Designing a minibinder against a DUF2237 domain-containing protein

The target was a DUF2237 domain-containing protein, or possibly one domain of it, with this sequence: MNSHEKNVLNEKLETCSLQPLTGFNRNGDCRISAADRGRHGVCAQVTRAFLEFTRRRGNDLYTPDRLGGFPGLKPGDRWCLCEDRWQEAFDHGVAPPVIMAATHARVLDRIPLARIETHALATPTDG

The starting design was a helical minibinder of 75 residues: SGKRGALRRARRAFRAFRAGRMSDRRLIKLLVREGERVDDPRVKELLYWIASAVADIERPEKRRLMRELEEAVAQ

The predicted pose of the binder on its target:
């Protein structure tokens, strides 16, 4: 277990999803390593709007891919998104909610925390 | 051995993946390890981008990178 990885809250990086099994390394967490040229650090809860939008722009996360055993994502699934694809969706008003605790700190190298916070999933502070 | 061996192992692994004999997880792990071992920066970058494309960055980009891998092996 690799406890030195930090999320955007400067806390221990939490698992994004095991079903579907996500992450550049397919281990469930959104760790950005040197090898991850796509920088798949944003743990997002995908929406229908995002899936349709990103598919039209060449990032088809909806259609299953038999070659890789990729089952295709449904609205509500959590996935480690390439940070540029999250940003692209944000620029077009369709960015999906972000799970802050499962989003890698290195995302902040290119995307301001304030921007990510506007889409933080599950923000009830009263509860 | 060197970059030629890394490219040939990557091609073999990618072909196995396309045939359904290797998972995306195993292919990505192999490509990352090969990229870490090779010193040639162009080969390292190619292997890392293939791993990223398998991790679902772009479907058309994956086809282009496959062609680059075949060409690099032939050299």
């Amino acid at each position: 277990m690799n406890s030195h990885e930090k999320n955007v809250l400067n806390e221990k990086l939490e698992t994004c999803s095991l079903q579907p099994l996500t992450g550049f390394n397919r281990n469930g967490d959104c760790r950005i390593s040197a090898a991850d040229r796509g920088r798949h650090g944003v743990c997002a809860q995908v929406t229908r709007a995002f899936l349709e939008f990103t598919r039209r722009r060449g990032n088809d996360l909806y259609t299953p891919d038999r070659l890789g055993g990729f089952p295709g994502l449904k609205p509500g699934d959590r996935w480690c998104l390439c940070e540029d694809r999250w940003q692209e969706a944000f620029d077009h008003g369709v960015a999906p909610p972000v799970i802050m605790a499962a989003t890698h700190a290195r995302v902040l190298d290119r995307i301001p925390l304030a921007r990510i916070e506007t889409h933080a999933l599950a923000t009830p502070t009263d509860g | 051995s060197g970059k030629r061996g890394a490219l040939r192992r990557a091609r073999r692994a990618f072909r196995a993946f396309r045939a359904g004999r290797m998972s995306d997880r195993r292919l990505i792990k192999l490509l990352v390890r090969e990229g870490e071992r090779v010193d040639d920066p162009r080969v390292k970058e190619l292997l890392y981008w293939i791993a990223s494309a398998v991790a679902d960055i772009e479907r058309p980009e994956k086809r282009r990178l496959m062609r680059e891998l075949e060409e690099a092996v032939a050299q």

The site lay mostly on target loops. It offered nonpolar side chains (Phe24, Leu61, Leu67, Phe70), positive charges (Arg26, Arg37, Arg85) and negative charges (Asp60, Asp65). All structures and binding effects described here were computed rather than measured, however reasonable they seem. Each trial made one or more substitutions in the best design so far, called the reference, and was compared with it.

Trial 1. Asp56Ser changed a residue in the binder's third helix that only grazed target Asn59 and Leu61. The substitution was expected to hurt binding and was dropped. The variant could not be placed on the target with confidence, so the reason stayed uncertain, though the charge or reach of aspartate may have mattered more than its light contacts suggested.

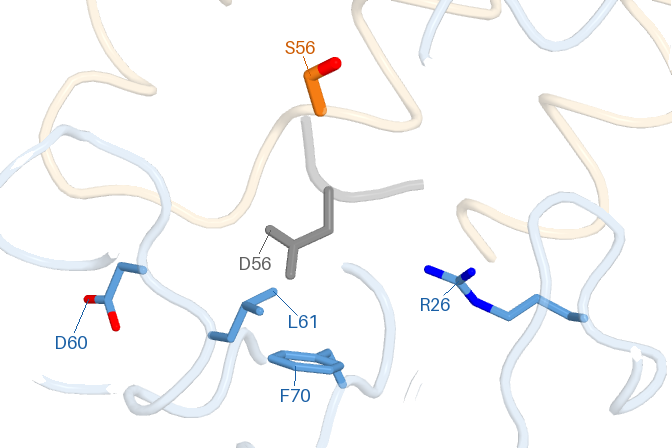
Asp56Ser is shown with the old side chain in gray, the new one in orange, and target Arg26, Asp60, Leu61 and Phe70 in blue. In every panel, a dashed line is a polar contact in that particular model; the text follows the consensus of the predictions, so the two can differ.

Trial 2. Glu58Asp shortened a binder loop residue that formed a salt bridge, a close pairing of opposite charges, with target Arg85. This was expected to help, and the variant became the reference. Asp58 only brushed target Gly58 in this model, so the contacts did not explain the gain. A shorter, less flexible acid may have suited the loop while preserving its negative charge.

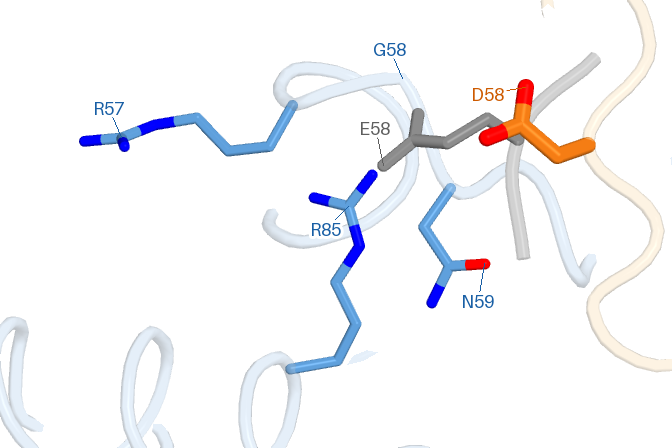
Glu58Asp is shown with target Arg57, Gly58, Asn59 and Arg85.

Trial 3. Ile28His replaced a side chain in the binder's second helix that rested against target Phe24. It was expected to hurt badly, and isoleucine stayed. No reliable bound arrangement emerged. Histidine is flatter and more polar than isoleucine, and probably made a poor substitute in this hydrophobic contact.

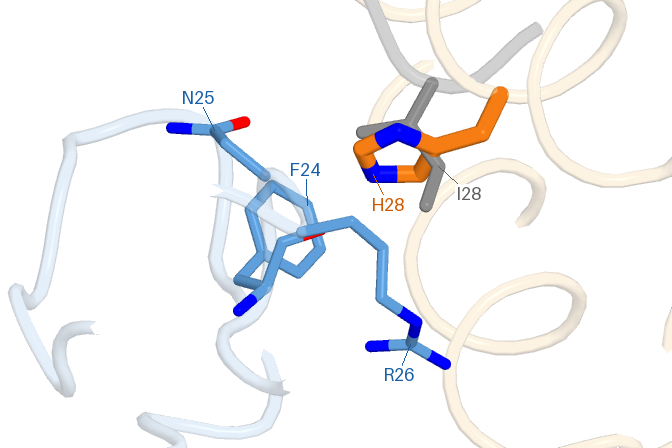
Ile28His appears beside target Phe24, Asn25 and Arg26.

Trial 4. Met22Glu put an acid at a binder loop position where methionine lightly touched target Leu67. Expected to hurt a great deal, it was discarded. Glu22 made no lasting contact with the target. So small a lost contact hardly accounted for the result, and the charge may also have disturbed the binder's own packing.

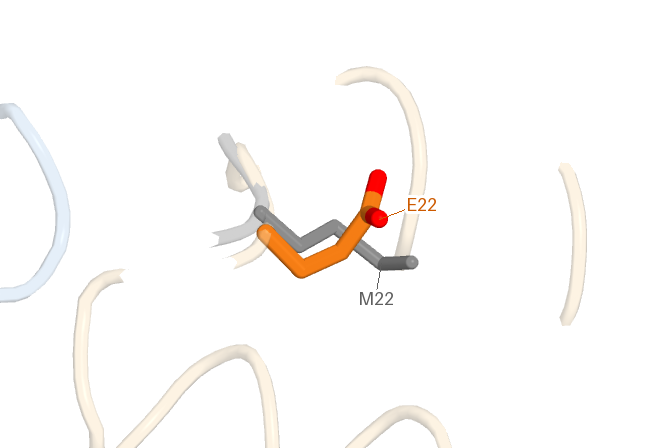
The close-up shows Met22Glu on the binder.

Trial 5. Ile28Leu exchanged the binder isoleucine lying against target Phe24 for its isomer. The exchange was expected to hurt and was not kept. Leu28 leaned on target Arg26 instead of Phe24. Taken with the histidine result, this suggested that hydrophobicity alone was insufficient, and that the branched shape of isoleucine fitted the aromatic ring.

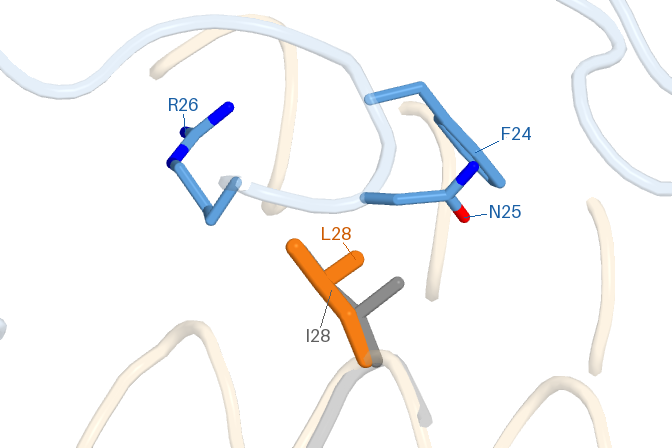
Ile28Leu is drawn with target Phe24, Asn25 and Arg26.

Trial 6. Glu45Gly removed a side chain in the binder's third helix that formed a salt bridge with target Arg37. The removal was expected to hurt severely, so glutamate remained. The variant's position on the target was uncertain. Glycine cannot pair with arginine and also tends to destabilize helices, and either effect could have contributed.

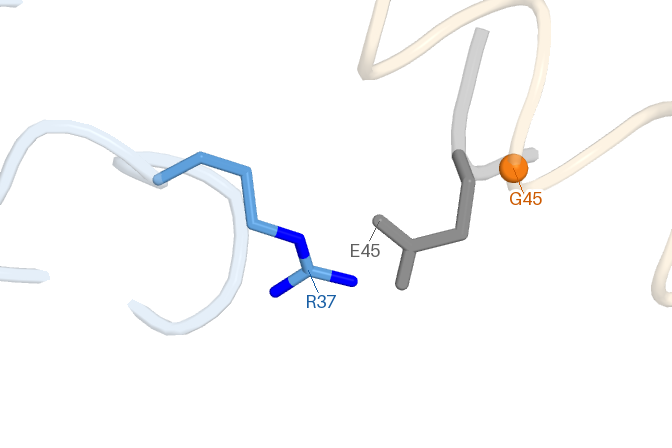
Glu45Gly is shown with target Arg37.

Trial 7. Asp24Phe placed an aromatic ring in the binder's second helix, where aspartate had lain against target Arg26 and paired with its charge. This was expected to hurt greatly and was set aside. The prediction gave no dependable placement. Loss of the salt bridge was a likely cause, perhaps compounded by the bulk of the ring.

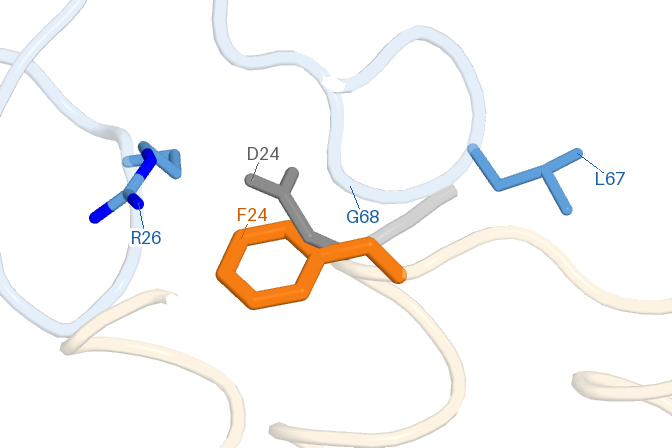
Asp24Phe appears with target Arg26, Leu67 and Gly68.

Trial 8. Asp24Thr + Arg59Tyr changed two charged binder residues. Asp24 paired with target Arg26, while Arg59, in the fourth helix, formed a salt bridge with target Asp60 and a hydrogen bond to the backbone of target Thr63. Together they were expected to hurt, and neither was kept. Thr24 hydrogen-bonded to the backbone of target Gly68. Tyr59 rested on target Asp60 and made a backbone hydrogen bond with target Gly58, while binder Lys62 lost its salt bridge to target Asp65. The neutral contacts apparently did not repay the lost charge pairs, although the cost could not be assigned to either substitution.

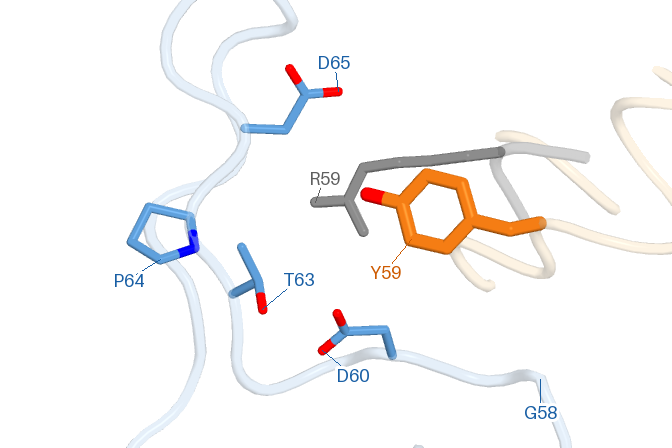
Arg59Tyr is shown with target Gly58, Asp60, Thr63, Pro64 and Asp65.

Trial 9. Tyr48Arg + Ala51Arg altered the binder's third helix, where Tyr48 lay against target Ala35 and Arg37, and Ala51 against target Phe24. The pair was expected to hurt heavily, leaving the reference unchanged. No trustworthy complex was obtained. Arg48 might have repelled target Arg37, and Arg51 might have crowded target Phe24, but the two effects were not separated.

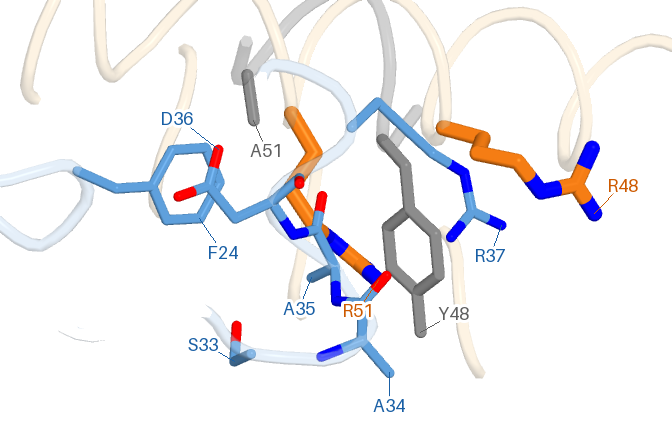
Tyr48Arg + Ala51Arg is drawn with target Phe24 and Ser33 through Arg37.

Trial 10. Ile57Arg replaced a binder loop residue nestled against target Leu61 and Phe70. It was expected to help and joined Asp58 in the reference. Binder Arg57 still touched target Phe70, now lay along target Asp60 and Asp65, and formed a salt bridge with the latter. Nearby, binder Asp56 left target His40 for Asn59 and a salt bridge with Arg85, and binder Asp58 settled against target Gly58. Binder Arg59 and Lys62 lost their bonds to target Thr63 and Asp65, respectively. Arginine probably suited this mixed surface because its long stem could pack while its tip reached an acid.

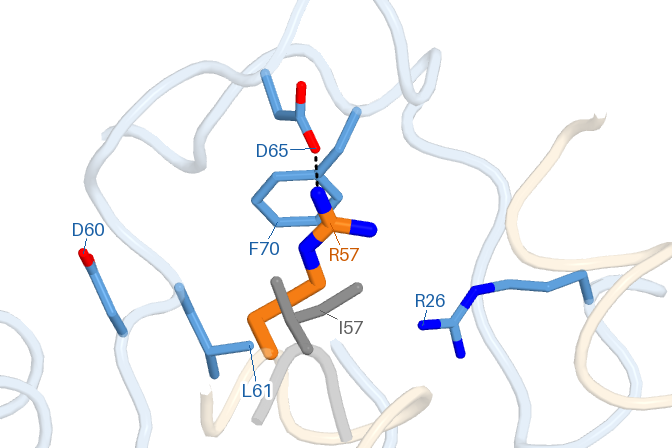
Ile57Arg is shown with target Arg26, Asp60, Leu61, Asp65 and Phe70.

Trial 11. Asp58His changed the binder loop aspartate, which by now touched target Gly58 and formed a salt bridge with target Arg85. Histidine was expected to hurt sharply and was rejected. It made a hydrogen bond to Arg85 instead. Among other shifts, binder Ser52 gained contact with target Arg37, and binder Arg57 stopped packing against target Asp65. A mostly neutral ring was probably a poorer partner for target Arg85 than either acid tried here.

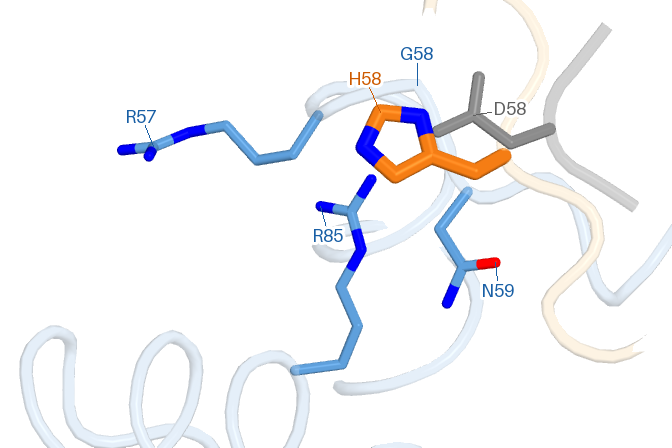
Asp58His appears beside target Arg57, Gly58, Asn59 and Arg85.

Trial 12. Lys29Arg + Leu30Arg changed two residues in the binder's second helix, neither in sustained contact with the target. The combination was expected to help, and both were carried forward. The arginines made no sustained contact either, and binder Asp56 lost its interactions with target Asn59 and Arg85. The contacts therefore did not explain the gain. An effect on the helix or on overall charge was possible, but neither substitution could be credited alone.

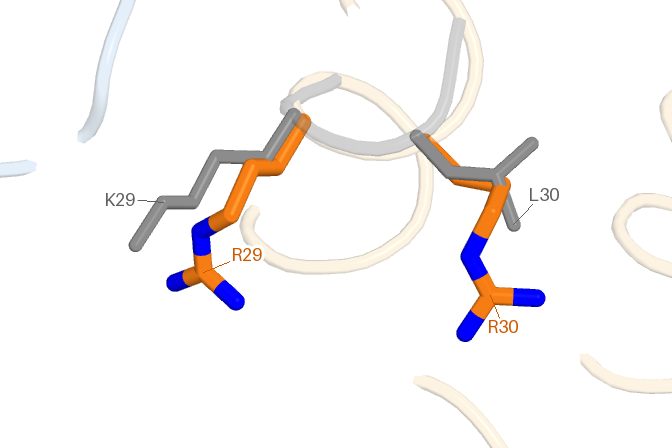
The close-up shows Lys29Arg + Leu30Arg on the binder.

Trial 13. Met66Phe altered a residue in the binder's fourth helix that had no stable target contact. It was expected to hurt, so methionine was retained. Phe66 also stayed out of the interface, but contacts shifted elsewhere. Binder Asp56 regained its salt bridge with target Arg85, while binder Arg57 left target Asp60 and approached the like charge of target Arg26. The rigid ring may have changed the binder's packing and thereby moved its loop.

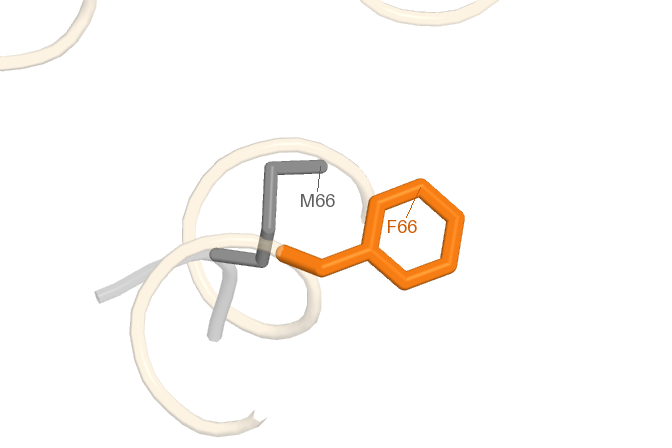
Met66Phe is shown on the binder.

Trial 14. Gly5Ala added a methyl group in the binder's first helix, at a position that did not engage the target. It was expected to make little difference, and the reference kept glycine. Ala5 did not engage the target either. Alanine generally favors helices, but that brought no evident benefit here.

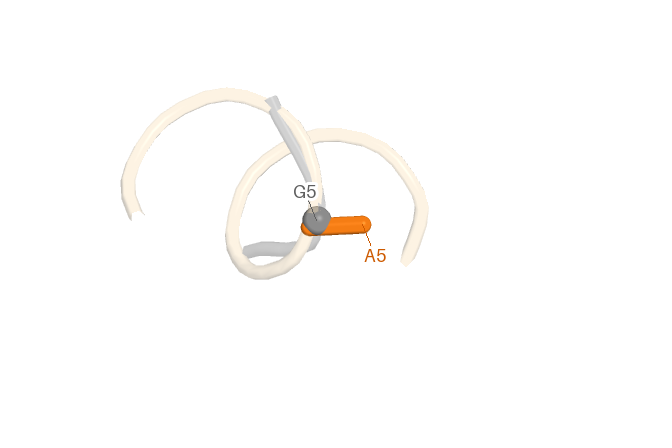
The view shows Gly5Ala on the binder.

Trial 15. Phe14Tyr + Met22Leu changed a residue of the binder's first helix with no persistent target contact and the loop methionine that skimmed target Leu67 and Gly68. The pair was expected to hurt substantially and was dropped. Tyr14 remained out of contact and Leu22 skimmed the same residues, while binder Arg57 came close to the positive target Arg26. These shifts explained little of so large a loss. Either substitution may have disturbed the fold, and a need for methionine at position 22 would also fit trial 4.

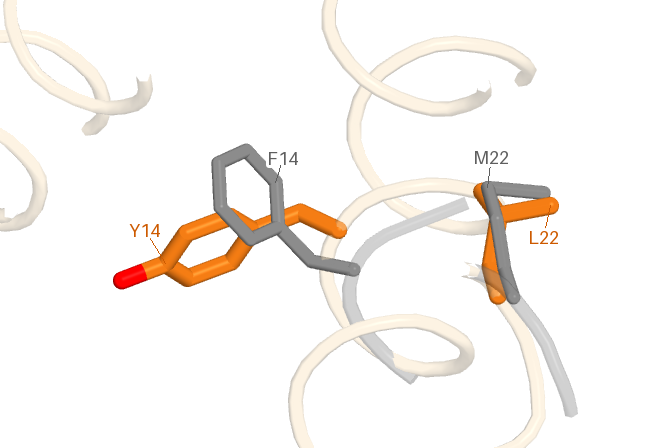
Phe14Tyr + Met22Leu is shown on the binder.

Trial 16. Glu68Arg reversed a charge in the binder's fourth helix, where glutamate had no regular target contact. The reversal was expected to hurt strongly and was not adopted. Arg68 found no target partner either. Elsewhere, binder Asp56 traded its hydrogen bond to target His40 for a salt bridge with target Arg85, binder Glu45 lost packing against target Arg37, and binder Arg57 moved from target Asp60 toward target Arg26. The effect was probably indirect, perhaps because Glu68 had stabilized a binder already rich in positive charge.

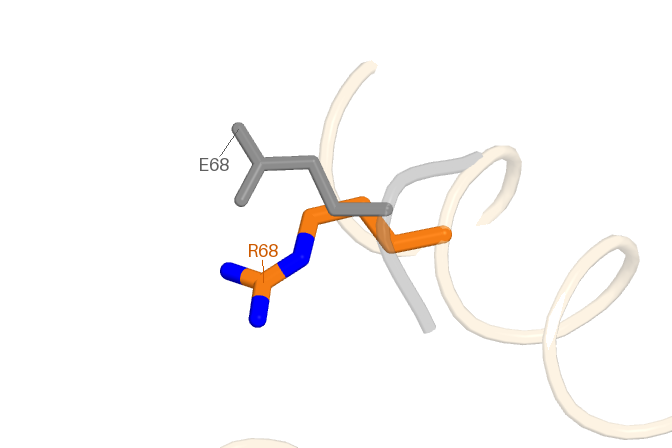
The close-up shows Glu68Arg on the binder.

The best design was that of trial 12, carrying Lys29Arg + Leu30Arg + Ile57Arg + Glu58Asp. Together these were expected to help greatly relative to the start, and the interface was predicted with confidence. Its sequence was: SGKRGALRRARRAFRAFRAGRMSDRRLIRRLVREGERVDDPRVKELLYWIASAVADRDRPEKRRLMRELEEAVAQ

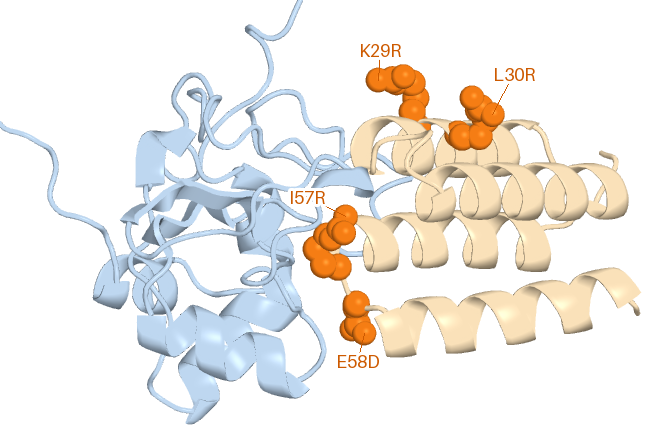
The final complex is shown with the target in pale blue, the binder in pale orange, and the side chains that differ from the start as orange spheres.

For this target, the predictions favored closely fitted nonpolar packing surrounded by complementary charges. Binder Ile28, Val32, Ala51 and Ala55 covered target Phe24, with isoleucine preferred to leucine or histidine at position 28. Binder Tyr48 and Trp49 laid aromatic rings against target Arg37, while binder Ser52 hydrogen-bonded to the backbone of target Gly38. Of these positions, only 28 was varied alone.

The predictions also favored binder acids facing the target's arginines: Asp24 for Arg26, Glu45 for Arg37, and the short Asp58 for Arg85. Aspartate was preferred to serine at binder position 56, beside target His40. At binder position 57, arginine was preferred to isoleucine, probably because it reached both target Phe70 and Asp65.

The predictions disfavored removing those acids, and also placing arginines together at binder positions 48 and 51. Positions with little or no target contact still mattered. Arginines at binder positions 29 and 30 were favored as a pair, whereas every variant that replaced binder Met22, Met66 or Glu68 was expected to hurt.